Researcher: The target is a DsrE family protein from Chloroflexota: MGQVMIHLSRGKEDVERATLAFVVANAGLTAGQDSTILLTLDAVWLATQGYTDGMQASDFAPLSNVISGFIANGGKVWVCGACAKPRAIDASHLIEGATMVGAVAAVEALVGGAQTLSF

The starting binder is this antibody Fv: VH: QVQLVQSGAEVKKPGASVKVSCKASGYISKYDIINWVRQAPGQGLEWMGWIVIAHGFTNYAQKVQGRVTMTADTSTSTAYMDLRSLRSDDTAVYYCARQDADDTGDALDVWGQGTTVTVSS VL: DIVMTQTPLSLSVTPGQPASISCKSSQSLLYKNGETYLYWYLQKPGQPPQLLIYKLSNRASGVPDRFSGSGSGTDFTLKISRVEAEDVGIYYCMQGLGMRRTFGQGTKVEIK

Structure prediction before any mutation:
């Protein structure tokens, strides 16, 4: 079983891109892989409670449903702590199933063989 | 040094609206969160809600939901609180306060001077 | 919303004596990251509130060490080891867990 790490750096400025990143991350789970999505920059907001309410790209499910489905299927949502801090995002603001991480965690996953795709 | 400067006192009739401003002076991040807290005469502090200046993302206290709108202008680092359908029990001092997730962990670390709003017929 | 209940609502203290203020929350303020999201503010007469204690027991910058905060997930205490004249005012606890904030009713501290 391999590891997939999807990197997403855009949030509400590109709802379709954000949605597709989560769809691809979930496809990793469907393919029997360990799957993590790493949120950086403004994408870190996507993991805050209530932020994705009303966000929906054409022809996709609501983003909040896509995210919660990914987590329910065993997907990991990692939030860049260095990006969250200057945005006044505290760990208690995060949705259930999301985790604040530092750069070391991402580097360890890559060194451990995680394959990545960036959005 | 960061300061929050609020607009001046307001006298309003029941049924009117009031809009209070809170301008950050000094260096402040556009991602800082501005909270609004009010205090009726002789009463305690009541949290009303907060807004992220950069995104306009808001969270309101349950008791004022439906009557309050918080907005922000990132170009001027100014937050606004608009309270509608005023009643006499909305008479209070309205404070803005900065929330920073750094060392103080979501504490309200900088407060404005307060804006007195009086609602009387 | 999390309800915060303070006791007593008023406290008269002889100068130099200790004071203790209790705050209780309707649910735990201890989050899975090990932090407790409990805050204390002092509002001196005629002034805006000022931060005293953040995340249960941490003193804000410039706050004298005679102030200390402690507690569990739902029961919290602010202690002043020796009350001074400049400590008069109204003390508020606040919960800061998640997206919303709530204050206790306040405790007025006076000098006898």

Modeller: Every structure and outcome here is a computed prediction, with no experimental test behind it.

Researcher: Numbering sequentially along each chain, what does heavy-chain p.Tyr31Glu do?

Modeller: It is predicted to be neutral, so the starting design remains the incumbent. In CDR-H1, the tyrosine hydrogen-bonds to target Asp42 and rests against target Arg87. Glutamate keeps the arginine contact but loses the bond, which suggests that neither the ring nor that bond is essential.

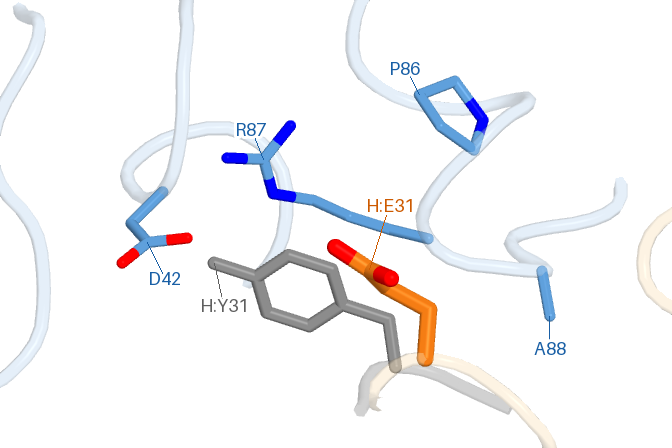
Heavy-chain p.Tyr31Glu, with the old side chain in gray, the new one in orange, and target Asp42, Pro86, Arg87 and Ala88 in blue. Dashes in these pictures mark polar contacts in a single prediction; only those that persist from model to model count as bonds in the text.

Researcher: And heavy-chain p.Ser29Asn, in the same loop?

Modeller: Predicted affinity is about the same, and serine stays. Either residue only grazes target Pro86, so exchanging one small polar side chain for another probably matters little at this edge of the interface.

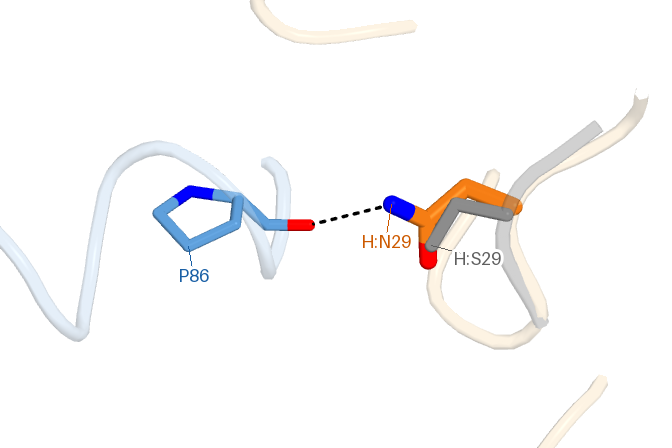
Heavy-chain p.Ser29Asn beside target Pro86.

Researcher: What about heavy-chain p.His55Asn, in CDR-H2?

Modeller: The variant is expected to be a stronger binder and becomes the incumbent. Histidine lies against target Trp45 and hydrogen-bonds to it, whereas the smaller asparagine just brushes target Trp45 and Tyr51. Losing contact does not explain the gain, though the histidine bond appears dispensable.

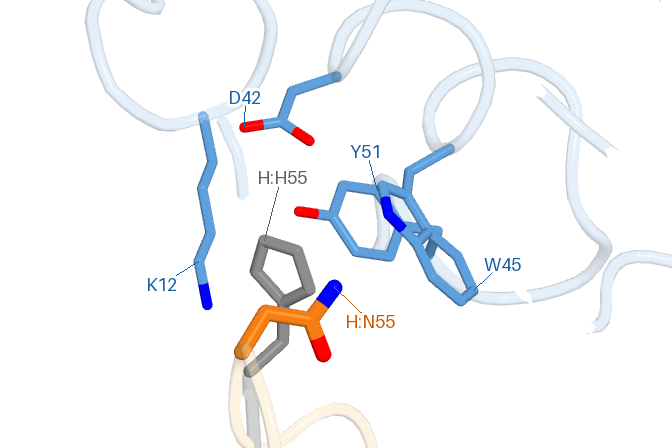
Heavy-chain p.His55Asn with target Lys12, Asp42, Trp45 and Tyr51.

Researcher: How does heavy-chain p.Ala101Ser fare?

Modeller: It ranks level with the incumbent and is not adopted at this step. This CDR-H3 position sits against target Ala88 with either side chain, and the added hydroxyl finds no hydrogen-bond partner on the target.

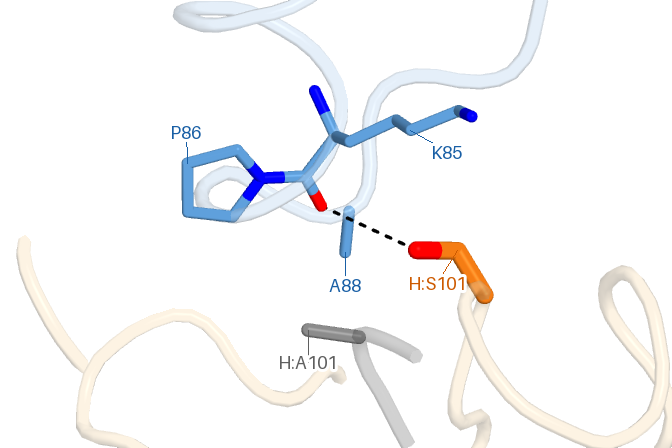
Heavy-chain p.Ala101Ser near target Lys85, Pro86 and Ala88.

Researcher: What happens when heavy-chain p.Tyr31Trp and p.Phe57Tyr come with light-chain p.Tyr37Lys and p.Gly98Thr?

Modeller: The combination is predicted to weaken binding greatly and is dropped. In the incumbent, heavy-chain Tyr31 leans on target Pro86 and Arg87, and heavy-chain Phe57 covers target Trp45, Gly50 and Tyr51. Light-chain Tyr37 hydrogen-bonds to target Asp90, and the backbone of light-chain Gly98 to target Ser92.

The variant cannot be placed reliably, so its contacts are unknown. A branched threonine might distort the backbone where glycine sat, and lysine cannot reproduce a tyrosine's flat surface, but no single substitution can be blamed.

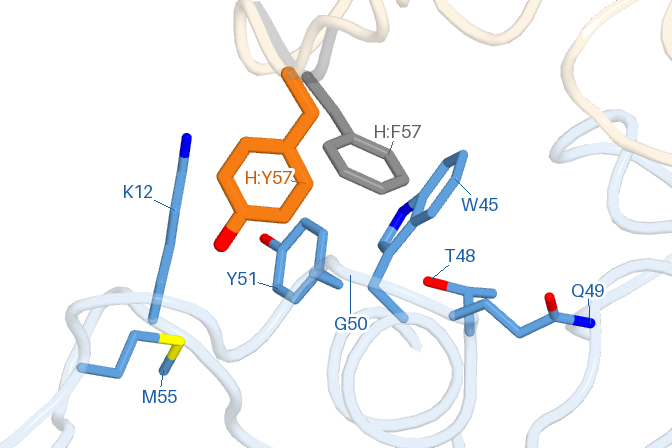
Heavy-chain p.Phe57Tyr, with the variant laid onto the earlier design's pose, near target Trp45, Gln49, Gly50 and Tyr51.

Researcher: What does light-chain p.Met99Asp do?

Modeller: It is predicted to be strongly deleterious, so methionine stays. From CDR-L3, methionine nestles against target Gln49 and His93; with aspartate, no dependable binding arrangement emerges. A short, charged side chain probably cannot replace that flexible, nonpolar packing, and would be costly to shield from water.

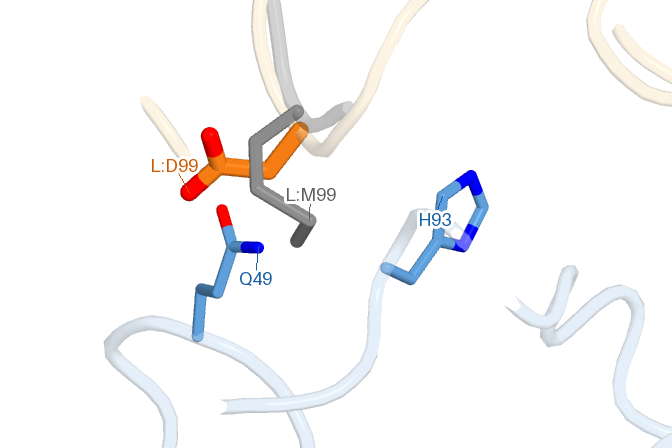
Light-chain p.Met99Asp with target Gln49 and His93.

Researcher: And heavy-chain p.Ile28Thr and p.Ala101Ser together with light-chain p.Ala60Val?

Modeller: This design ranks higher, and all three substitutions enter the incumbent. Heavy-chain position 28 in CDR-H1 and light-chain position 60 in CDR-L2 make no consistent target contact before or after. Heavy-chain Ser101 meets target Ala88 as alanine does, and is neutral alone. An indirect effect on loop shape is possible, but the contacts leave the gain unexplained.

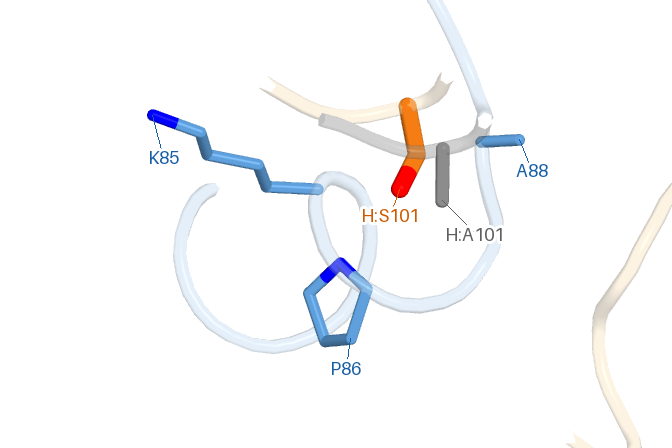
Heavy-chain p.Ala101Ser alongside target Lys85, Pro86 and Ala88.

Researcher: What about heavy-chain p.Gln99Thr, in CDR-H3?

Modeller: It is predicted to strengthen binding and is carried forward. Glutamine skims target Ala88 and His93, while threonine has no lasting contact with the target. Heavy-chain Tyr31 also loses a hydrogen bond to target Arg87. The benefit is therefore not evident in the contacts; perhaps the shorter, branched residue suits the base of the loop.

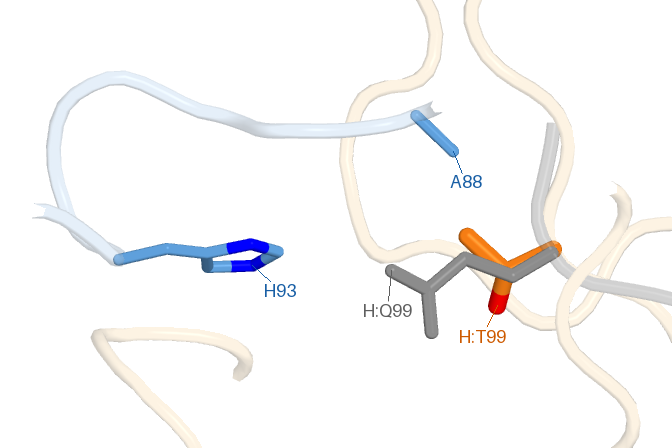
Heavy-chain p.Gln99Thr with target Ala88 and His93.

Researcher: How do heavy-chain p.Ser101Asp and p.Asp106Met fare with light-chain p.Met99Phe?

Modeller: Predicted affinity is lower, and the incumbent stands. Heavy-chain Asp101 keeps serine's contact with target Ala88 but loses the one with target Pro86. At heavy-chain position 106, methionine removes a negative charge near target Asp90 and lies against that residue and target Ala88, but gives up aspartate's hydrogen bond to target His93. Light-chain Phe99 reaches target Thr48 as well as Gln49 and His93.

New hydrogen bonds also join heavy-chain Tyr31 to target Arg87, and the light-chain Gly98 backbone to target His93. Added contacts thus guarantee nothing. The bond lost at position 106 may matter, but this step does not isolate it.

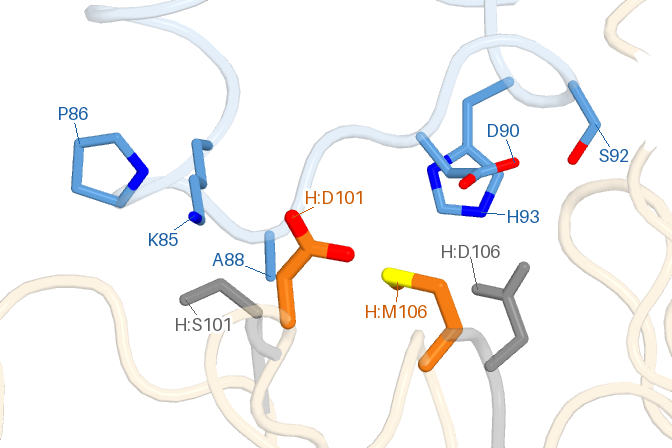
Heavy-chain p.Asp106Met and p.Ser101Asp near target Pro86, Ala88, Asp90 and His93.

Researcher: What is the effect of heavy-chain p.Ala54Asp?

Modeller: The ranking hardly moves, so the incumbent is unchanged. Alanine in this CDR-H2 position has no stable target contact. Aspartate brings its charge near the similarly negative target Asp42, while elsewhere heavy-chain Trp50 gains contact with target His93. Any repulsion seems mild or offset.

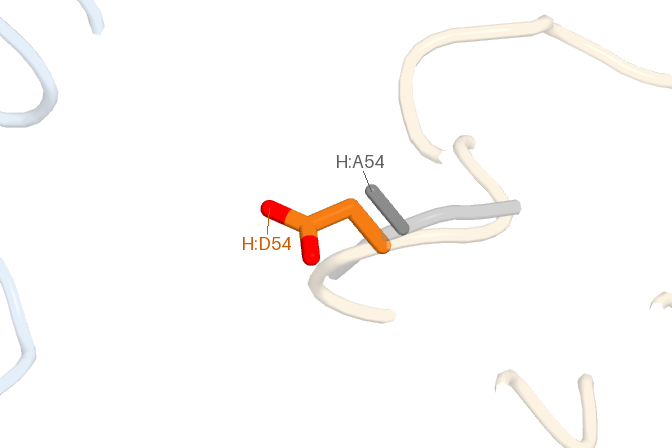
Heavy-chain p.Ala54Asp, with no target residue close enough to be drawn.

Researcher: And heavy-chain p.Ser101Gly?

Modeller: That is predicted to be neutral, and serine is retained. Serine fits against target Pro86 and Ala88, whereas glycine only lightly touches target Lys85 and Ala88. With alanine, serine and glycine comparing similarly, this packing probably contributes little.

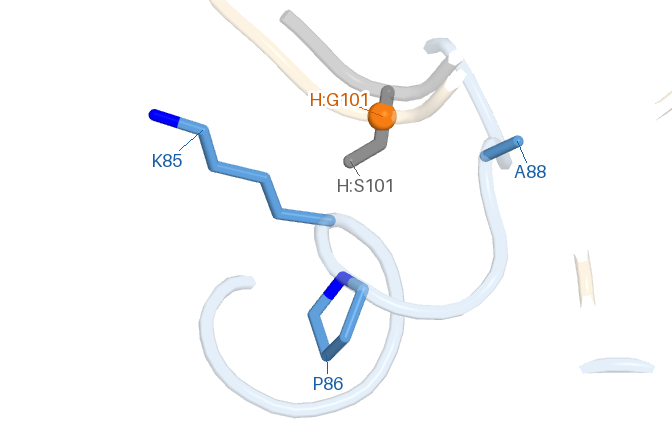
Heavy-chain p.Ser101Gly with target Lys85, Pro86 and Ala88.

Researcher: What about light-chain p.Arg101Trp, in CDR-L3?

Modeller: The variant is expected to be a weaker binder and is set aside. Both side chains make only glancing contact with target His93, so the interface offers no clear reason. The bulky ring may fit poorly among neighbouring loops, or the positive charge may be useful.

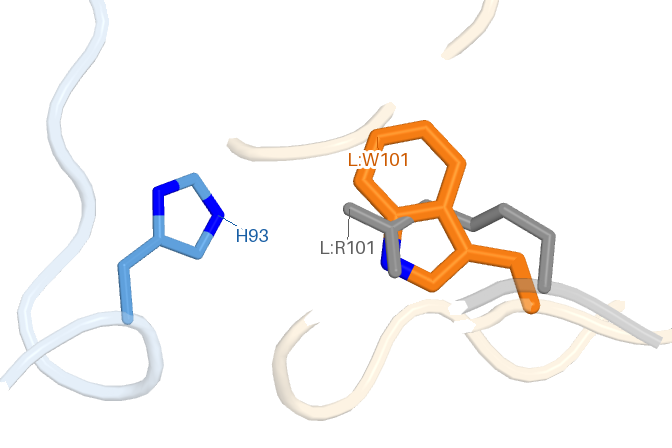
Light-chain p.Arg101Trp beside target His93.

Researcher: How does heavy-chain p.Phe57Tyr do by itself?

Modeller: It ranks lower, so phenylalanine remains in CDR-H2. Both rings press against target Trp45 and Tyr51. Tyrosine trades contact with target Gly50 for target Thr48 and hydrogen-bonds to the backbone of target Gln49. Plausibly, the hydroxyl shifts the ring or sheds water at a cost that the new bond does not repay.

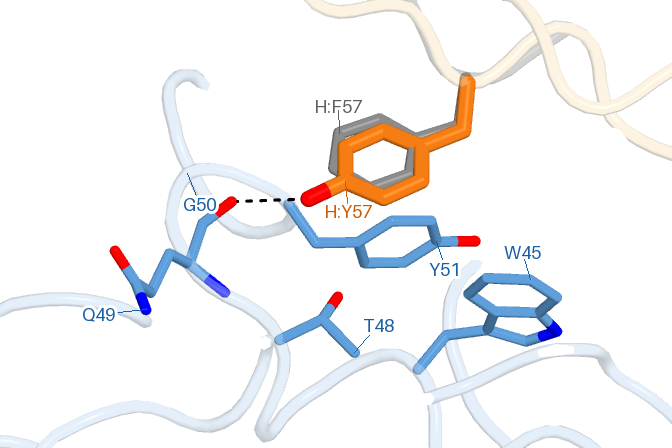
Heavy-chain p.Phe57Tyr among target Trp45, Thr48, Gln49, Gly50 and Tyr51.

Researcher: What comes of heavy-chain p.Ala54Asp and p.Asp106Asn with light-chain p.Glu35Ile and p.Gly96Ala?

Modeller: The set is predicted to be beneficial and gives the new incumbent. Heavy-chain Asn106 preserves the hydrogen bond to target His93 and rests against target Asp90 without aspartate's like charge. Heavy-chain Asp54, neutral alone, again sits near target Asp42. Light-chain position 35 has no persistent target contact either way, and light-chain position 96 still just grazes target Ser92.

Relieving repulsion while keeping the bond that methionine loses is a reasonable explanation, but the credit belongs to the four substitutions together.

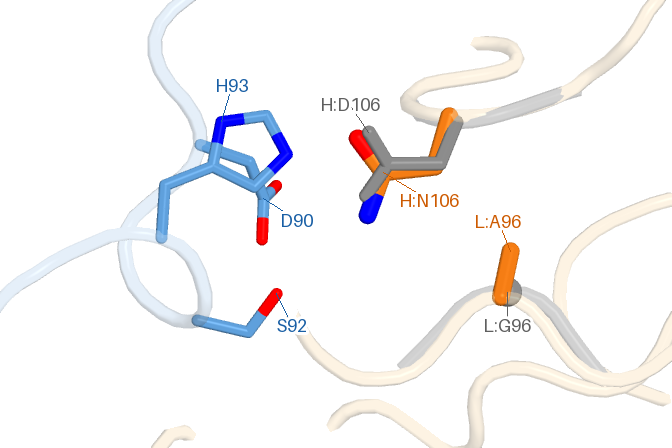
Heavy-chain p.Asp106Asn and light-chain p.Gly96Ala with target Asp90, Ser92 and His93.

Researcher: And heavy-chain p.Asp100Ser?

Modeller: Predicted affinity is essentially unchanged, and aspartate stays. Both residues merely brush target Ala88 from CDR-H3, so the charge here appears to matter little.

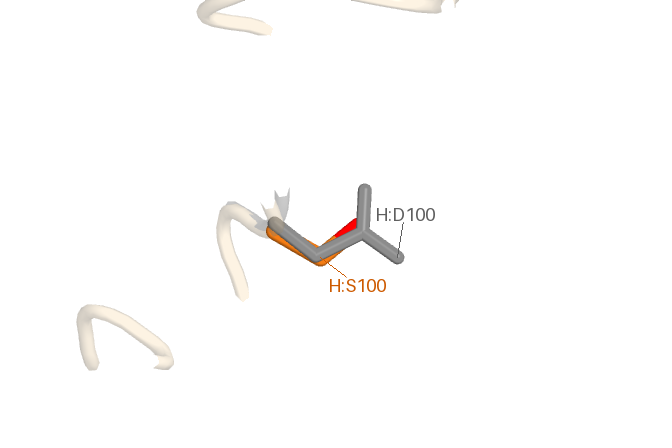
Heavy-chain p.Asp100Ser, with no target residue near enough to be shown.

Researcher: Which design is best overall?

Modeller: The best is the present incumbent: VH: QVQLVQSGAEVKKPGASVKVSCKASGYTSKYDIINWVRQAPGQGLEWMGWIVIDNGFTNYAQKVQGRVTMTADTSTSTAYMDLRSLRSDDTAVYYCARTDSDDTGNALDVWGQGTTVTVSS VL: DIVMTQTPLSLSVTPGQPASISCKSSQSLLYKNGITYLYWYLQKPGQPPQLLIYKLSNRVSGVPDRFSGSGSGTDFTLKISRVEAEDVGIYYCMQALGMRRTFGQGTKVEIK

It ranks far higher than the start, and its interface is predicted with confidence. It carries heavy-chain p.Ile28Thr, p.Ala54Asp, p.His55Asn, p.Gln99Thr, p.Ala101Ser and p.Asp106Asn, with light-chain p.Glu35Ile, p.Ala60Val and p.Gly96Ala.

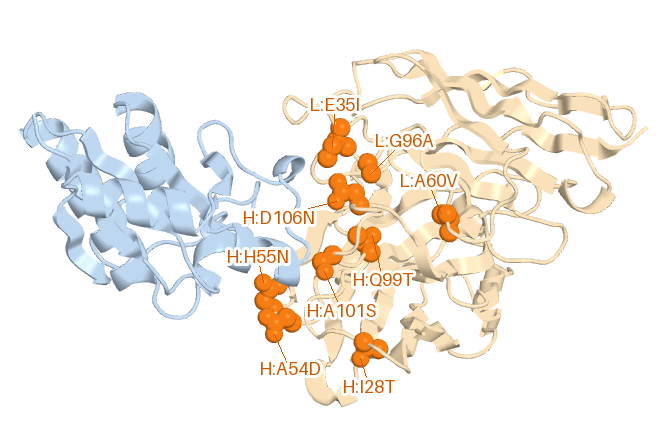
The whole final complex, with the target in pale blue, the binder in pale orange and side chains that differ from the start as orange spheres.

Researcher: So what does this target want from a binder?

Modeller: The predictions favor nonpolar packing around target Trp45, supplied by heavy-chain Val52 and Phe57, and a flexible nonpolar residue, light-chain Met99, against target Gln49 and His93. Target Pro86 to Ala88 is covered by heavy-chain Tyr31, Ile33 and Ser101; position 31 tolerates glutamate, and small residues suffice at 101.

Target Asp90 to His93 is held by hydrogen bonds from light-chain Tyr31 and Tyr37, the light-chain Gly98 backbone and heavy-chain Asn106. An uncharged polar residue seems to suit that last position, although the evidence comes only from combinations. Heavy-chain Asn55 and Thr99 are each favored despite making little or no contact.

The predictions argue against aspartate at light-chain 99, tryptophan at light-chain 101, tyrosine at heavy-chain 57, and replacing several aromatic and backbone contacts at once. An extra hydrogen bond is not by itself a sign of higher predicted affinity.